Student: The target is trigger factor from Gammaproteobacteria, with this sequence: MKKQALQLPRELFEEQAKRRVIVGLLLGEVINSNELKAEDERVKALIDEMASAYEDPSEVVEFYNKNEQLMNNIRNLALEEQAVEKILATAKVTEKETNFTELMNEVQMG

The starting minibinder is: SSWKERFARAMARPGMEKEFEELYRRLEEAGLTEEADPLFEFAANAFEKGTPRSMRIAGVLYQTAVQKVESA

This is the structural model for those sequences.
Amino acid sequence: MKKQALQLPRELFEEQAKRRVIVGLLLGEVINSNELKAEDERVKALIDEMASAYEDPSEVVEFYNKNEQLMNNIRNLALEEQAVEKILATAKVTEKETNFTELMNEVQMG
Amino acid sequence: SSWKERFARAMARPGMEKEFEELYRRLEEAGLTEEADPLFEFAANAFEKGTPRSMRIAGVLYQTAVQKVESA
């Protein structure tokens, strides 16, 4: 308990939790309406990224490949990434002017 | 998905360590710790890396352990 309280403020966790819930609902609708399927290349890239931190990446890759539930969860993550890309490709013309400008100002000011 | 909401809420609440201890106890009772231990080690490493993607992968690894208990 002390370790977690020292690492991250409570308000930061709550804000991130809200964003993930909203994003999850939006991504689900995008996935369904566009009939998106998890791309094998994206699934592989996710696994390879996590495996690259280890001295023997092939053992990590094998662990993922042997665990069907883990692979299903990774496929869902890949689908979420694909859905985000679909949203961005669809909404790019509006550009998130206010949010982008606010973020850039915070980086410059900090 | 409902597991993402519960995980996110647990990370934002006091008692997260206690929830992990209870999950691990249930895994021990089910005889699943050999399968779950690598999941938790990979999750901790992904958490320490701290990128948005690695945090999502940490959540996936933790959810996989929860699902093993629920299906046992």

Tutor: The structures and binding effects here are all computed estimates, which only experiments could confirm.

Student: The first round changes the binder's R to E at position 56 and Q to K at position 67. What happens?

Tutor: The variant is predicted to bind far worse than the starting design, which remains our template. In the template, R56 lies against the target's L77, and Q67 hydrogen bonds to the target's Q69 and N73. The variant has no reliable placement, so its contacts are unknown. Either reversing one charge or replacing a neutral hydrogen bonding group could be responsible.

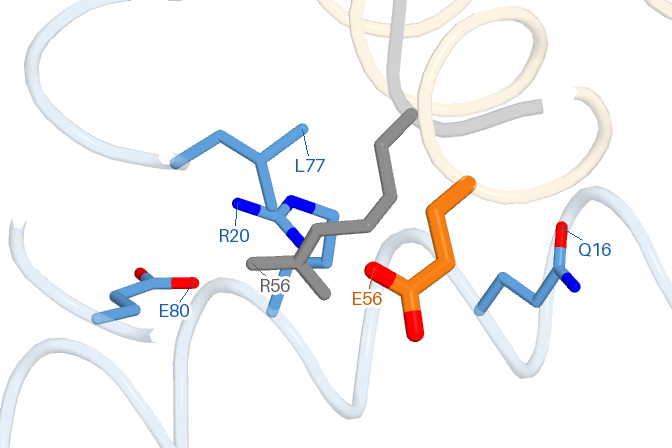
R to E at position 56 near target Q16, R20, L77 and E80, with the old side chain gray, the new one orange and target residues blue. Dashes in these pictures mark polar contacts in a single prediction; the text counts only contacts that most of the models share.

Student: What about P to M at position 14, with Q to S at position 67?

Tutor: That is inferior by the score, and its pose is uncertain. The binder's P14 has no steady contact to lose. Serine is much shorter than glutamine and may not reach the target's Q69 and N73, though the pairing leaves the cause open.

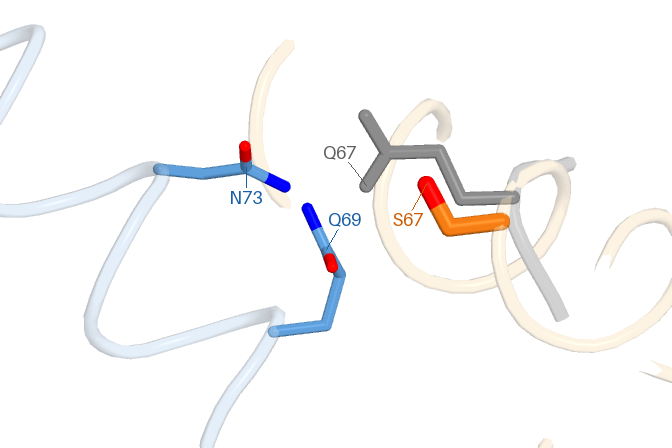
Q to S at position 67, overlaid on the template pose, beside target Q69 and N73.

Student: And Q to Y at position 63, plus T to V at position 64?

Tutor: Predicted binding is far worse, with no dependable pose. The binder's T64 rests against target Q69 and L70 and hydrogen bonds to N73. Valine has a similar shape but lacks the hydroxyl. Tyrosine also adds bulk where the binder's Q63 only grazes N73.

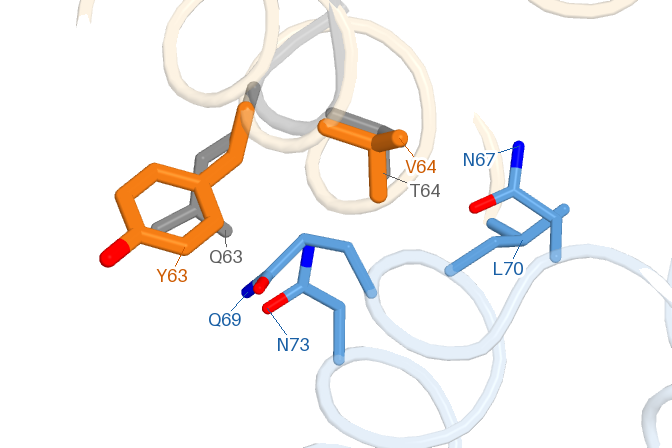
Q to Y at position 63 and T to V at position 64, overlaid near target N67, Q69, L70 and N73.

Student: Suppose we change K to Y at position 4 and L to V at position 61.

Tutor: The result is far inferior by the score, and the binder cannot be placed with certainty. Its K4 makes no lasting contact, whereas its L61 meets the target's L70. Valine is shorter and less suited to a helix, so it may weaken that hydrophobic contact.

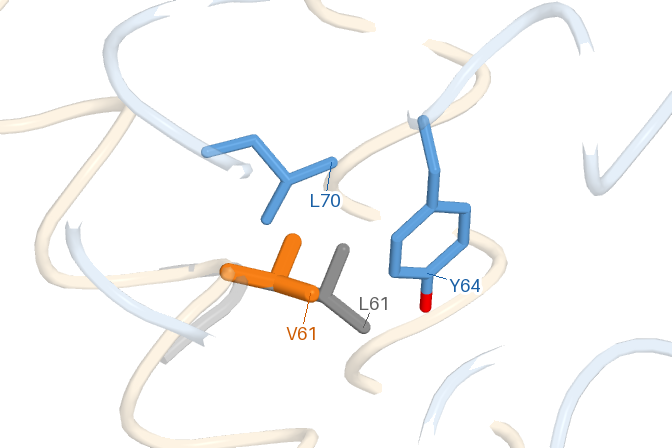
L to V at position 61, overlaid near target Y64 and L70.

Student: How about A to G at position 8 and E to M at position 35?

Tutor: This pair is predicted to bind far worse, without a trustworthy pose. The contacts explain little: the binder's A8 has no steady partner, and its E35 just brushes target F63. Glycine might destabilize the binder's first helix.

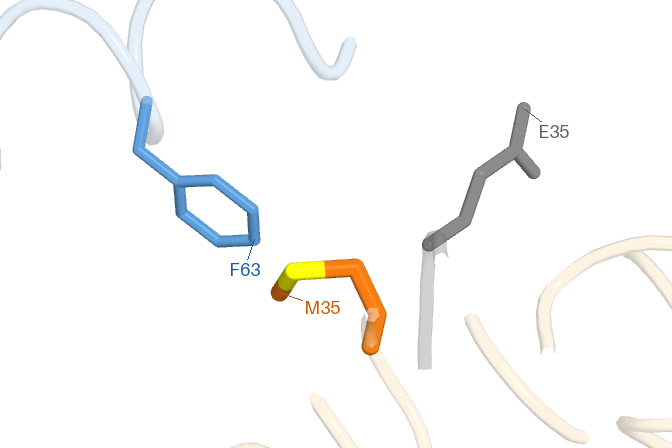
E to M at position 35, overlaid beside target F63.

Student: What do L to Q at position 61 and T to A at position 64 do?

Tutor: They leave the design far inferior by the score, with its placement unresolved. Both template residues touch the target's L70. Glutamine puts a polar group against that leucine, while alanine offers less surface and no hydroxyl for target N73.

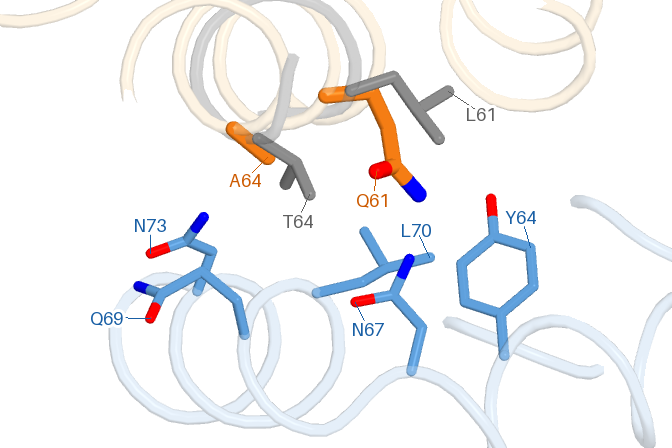
L to Q at position 61 and T to A at position 64, overlaid near target Y64, N67, Q69, L70 and N73.

Student: Next is P to I at position 38, with L to A at position 61.

Tutor: Again the prediction is far worse binding and no clear pose. The binder's P38 sits against target F63, and alanine at 61 probably falls short of target L70. Valine, glutamine and alanine there all accompany large losses, suggesting that leucine matters, although each comes with another mutation.

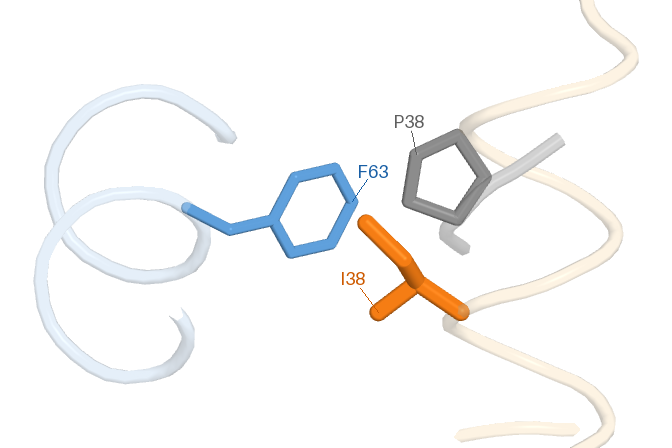
P to I at position 38, beside target F63.

Student: What if P to I at position 38 comes with F to Q at position 42?

Tutor: It is predicted to bind worse, so the starting design is still the template. The binder shifts, with I38 keeping the contact to target F63. Its F42 lies against target Y54, V60 and F63, whereas Q42 touches M50 and hydrogen bonds with Y54 and Y64. Those bonds may not repay the loss of a hydrophobic ring in such a nonpolar patch.

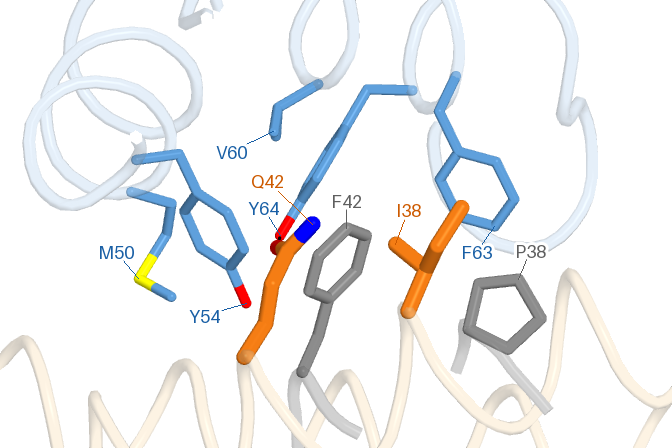
P to I at position 38 and F to Q at position 42, with target M50, Y54, V60, F63 and Y64.

Student: Now take P to M at position 14 and A to M at position 46.

Tutor: This design is predicted to bind better and becomes the template. Where proline has no steady partner, the binder's M14 reaches target R10 and F13. Its M46 keeps alanine's contact with target M50 using a longer side chain. The pose shifts, and the binder's M16, F42 and N45 gain contacts with target F13, M50 and A53, respectively. Broader nonpolar coverage plausibly helps, but neither mutation can take sole credit.

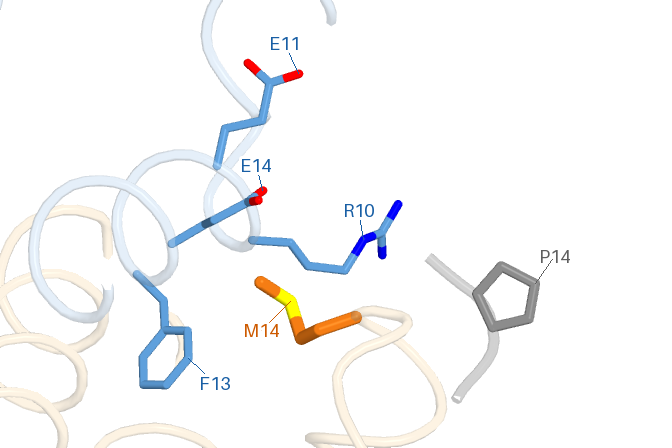
P to M at position 14, with the old binder overlaid on the new pose, near target R10, E11, F13 and E14.

Student: From there, what about M to E at position 14 and K to R at position 49?

Tutor: By the score, that is inferior. The binder's R49 keeps lysine's salt bridge to target E49 and hydrogen bond to S52, and adds a backbone hydrogen bond. But the binder's E14 gives up target R10 and F13, merely skimming P9. As the pose moves, the binder's M11, M16 and F47 also leave F13, which seems the likelier cost.

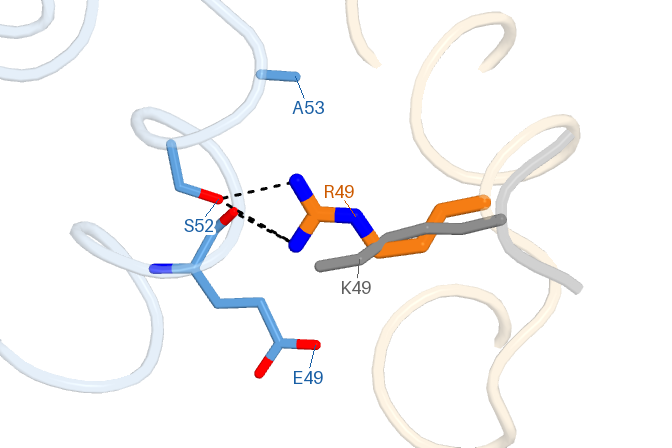
K to R at position 49, with target E49, S52 and A53.

Student: And F to Y at position 20, together with P to R at position 38?

Tutor: That is superior by the score, and both mutations enter the template. Neither residue at binder position 20 holds a target contact. The binder's R38 still lies against target F63 and adds a salt bridge to E59, so arginine's long stem and charged tip both find partners. The binder's E35 also gains target F63 and N67, and its M14 gains E14, though contacts with target M50, S52 and A53 are lost elsewhere.

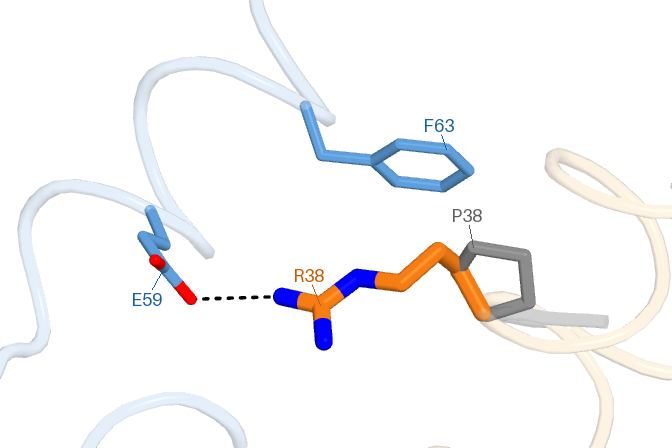
P to R at position 38, beside target E59 and F63.

Student: What comes of G to A at position 59 and S to N at position 71?

Tutor: Binding is predicted to be worse. The binder's G59 lightly touches target F13, Q16 and A17, while alanine grazes only F13. Its N71 gains just a faint touch on target Q69. The binder's M11, M14 and M16 each lose a contact, so perhaps even a methyl group at 59 hinders close approach.

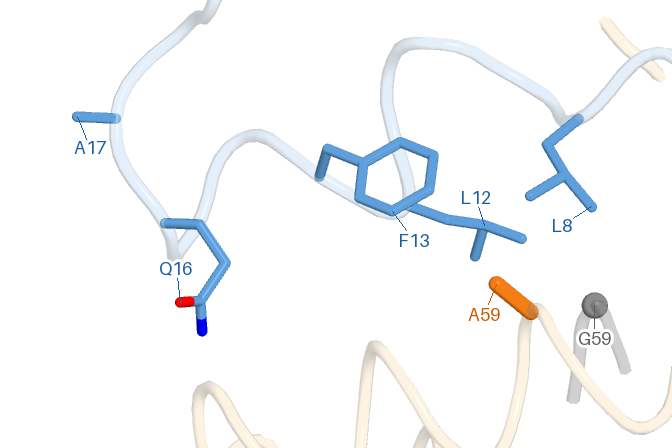
G to A at position 59, near target L8, L12, F13, Q16 and A17.

Student: How do K to R at position 4 and F to M at position 42 fare?

Tutor: They give a design predicted to bind better, which becomes the template. Binder position 4 still has no steady partner. M42 keeps phenylalanine's contacts with target M50, Y54 and F63 but drops V60. The binder's N45, M55 and I57 pick up target A53, R10 and M50, respectively, while its M14 loses E14. A flexible hydrophobic side chain may let the neighbors settle, though its effect is not isolated.

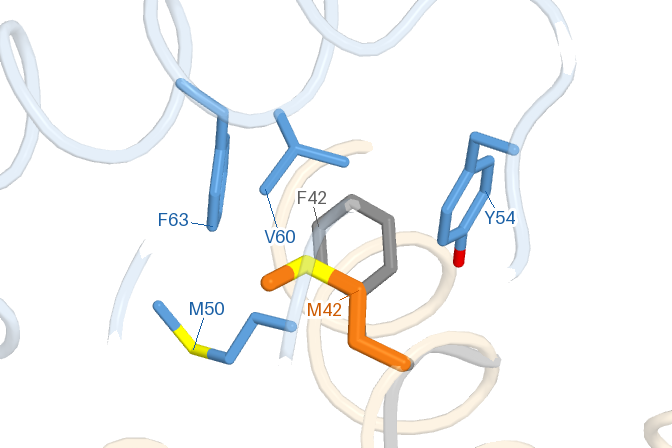
F to M at position 42, among target M50, Y54, V60 and F63.

Student: Then M to R at position 42, with R to M at position 56?

Tutor: The prediction is much worse binding, with no settled pose. Arginine at 42 would bring a charge into the target's M50, Y54 and F63 patch. The binder's R56 now spans target L12, Q16 and L77, and methionine may not match its reach or polar tip.

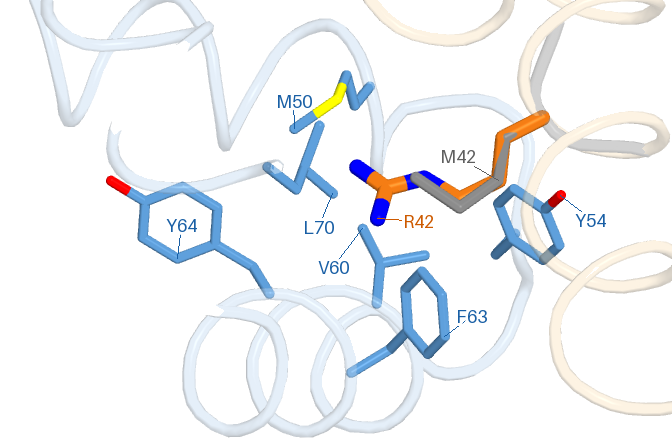
M to R at position 42, overlaid near target M50, Y54, V60, F63, Y64 and L70.

Student: What about E to D at position 19 and M to F at position 55?

Tutor: This variant is inferior by the score. The binder's M55 nestles against target P9, R10 and F13, but F55 holds no contact, and D19 loses a light touch on target K18. The pose shifts, taking the binder's M11 off F13 and M14 off R10. A rigid ring may fit poorly where methionine can bend.

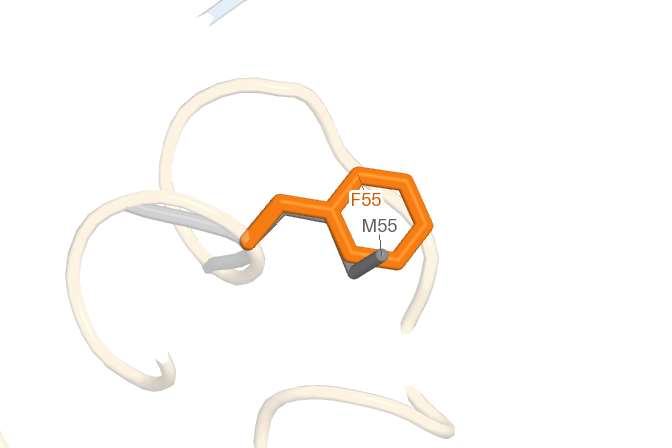
M to F at position 55, with the old binder overlaid on the new pose and no target residue close enough to draw.

Student: And G to V at position 50, plus V to G at position 60?

Tutor: Those are predicted to bind far worse, and no convincing pose emerges. The binder's V60 contacts target Q16, N73 and L77, so glycine removes a well-connected side chain and may loosen the helix. Its G50, in a loop just touching target P9, may also need backbone angles that valine resists.

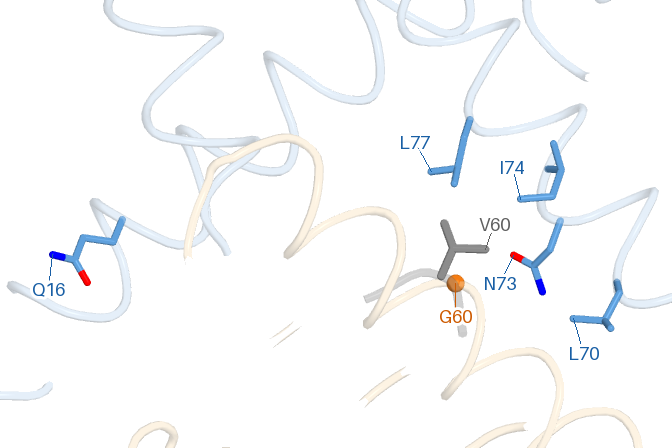
V to G at position 60, with target Q16, L70, N73, I74 and L77.

Student: Suppose we use R to P at position 38 and F to L at position 47.

Tutor: Predicted binding gets worse. The binder's P38 still meets target F63, and its L47 still meets F13, but its M55 loses R10 and F13. The smaller leucine may support that cluster less well. The salt bridge from R38 to target E59 is already absent in this template, so losing it cannot be assumed to explain the drop.

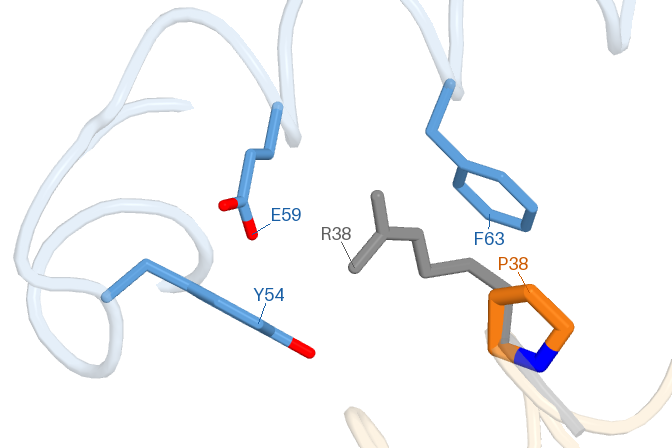
R to P at position 38, near target Y54, E59 and F63.

Student: What happens with R to Q at position 38 and K to E at position 49?

Tutor: The design is inferior by the score, and the template stays. The binder's Q38 keeps the contact with target F63. At binder position 49, however, a salt bridge to target E49 becomes a close pair of negative charges, a likely penalty. The binder's E41 and M42 also lose target Y54 and M50, respectively.

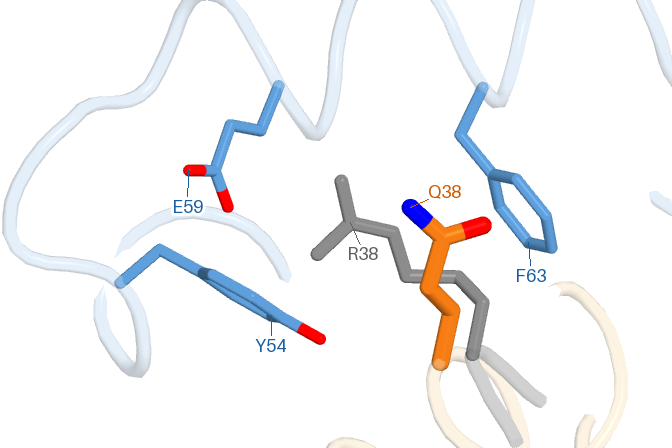
R to Q at position 38, near target Y54, E59 and F63.

Student: Which design is best overall, and what does this target want?

Tutor: The best is the template from round thirteen, predicted to bind far better than the start and with a confidently modelled interface. It carries R4, M14, Y20, R38, M42 and M46: SSWRERFARAMARMGMEKEYEELYRRLEEAGLTEEADRLFEMAANMFEKGTPRSMRIAGVLYQTAVQKVESA

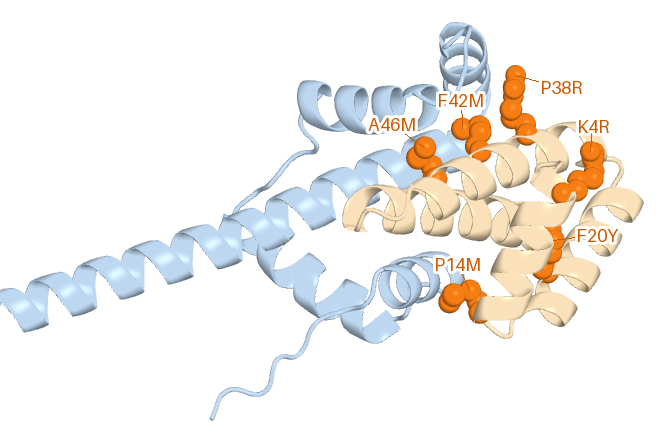
The final complex, with the target pale blue, the binder pale orange and side chains that differ from the start as orange spheres.

Tutor: The predictions favor covering two nonpolar regions of the target. Around target F13 and R10, they favor flexible methionines at binder positions 14 and 55, supported by M11, M16 and F47, with glycine at 59. Across target M50, Y54 and F63, they favor methionines at 42 and 46, with arginine at 38 alongside.

The binder's fourth helix appears to need hydrophobic V60 and L61 against target L77 and L70, the long R56, and hydrogen bonding T64 and Q67 facing target N73. Positive side chains at binder positions 49 and 53 complement target E49 and E81.

Since the mutations come in pairs, each preference is an inference. Still, the predictions argue against shrinking binder positions 60 and 61, placing polar or charged groups at 42, adding a ring at 55, or putting a negative charge at 14, 49 or 56.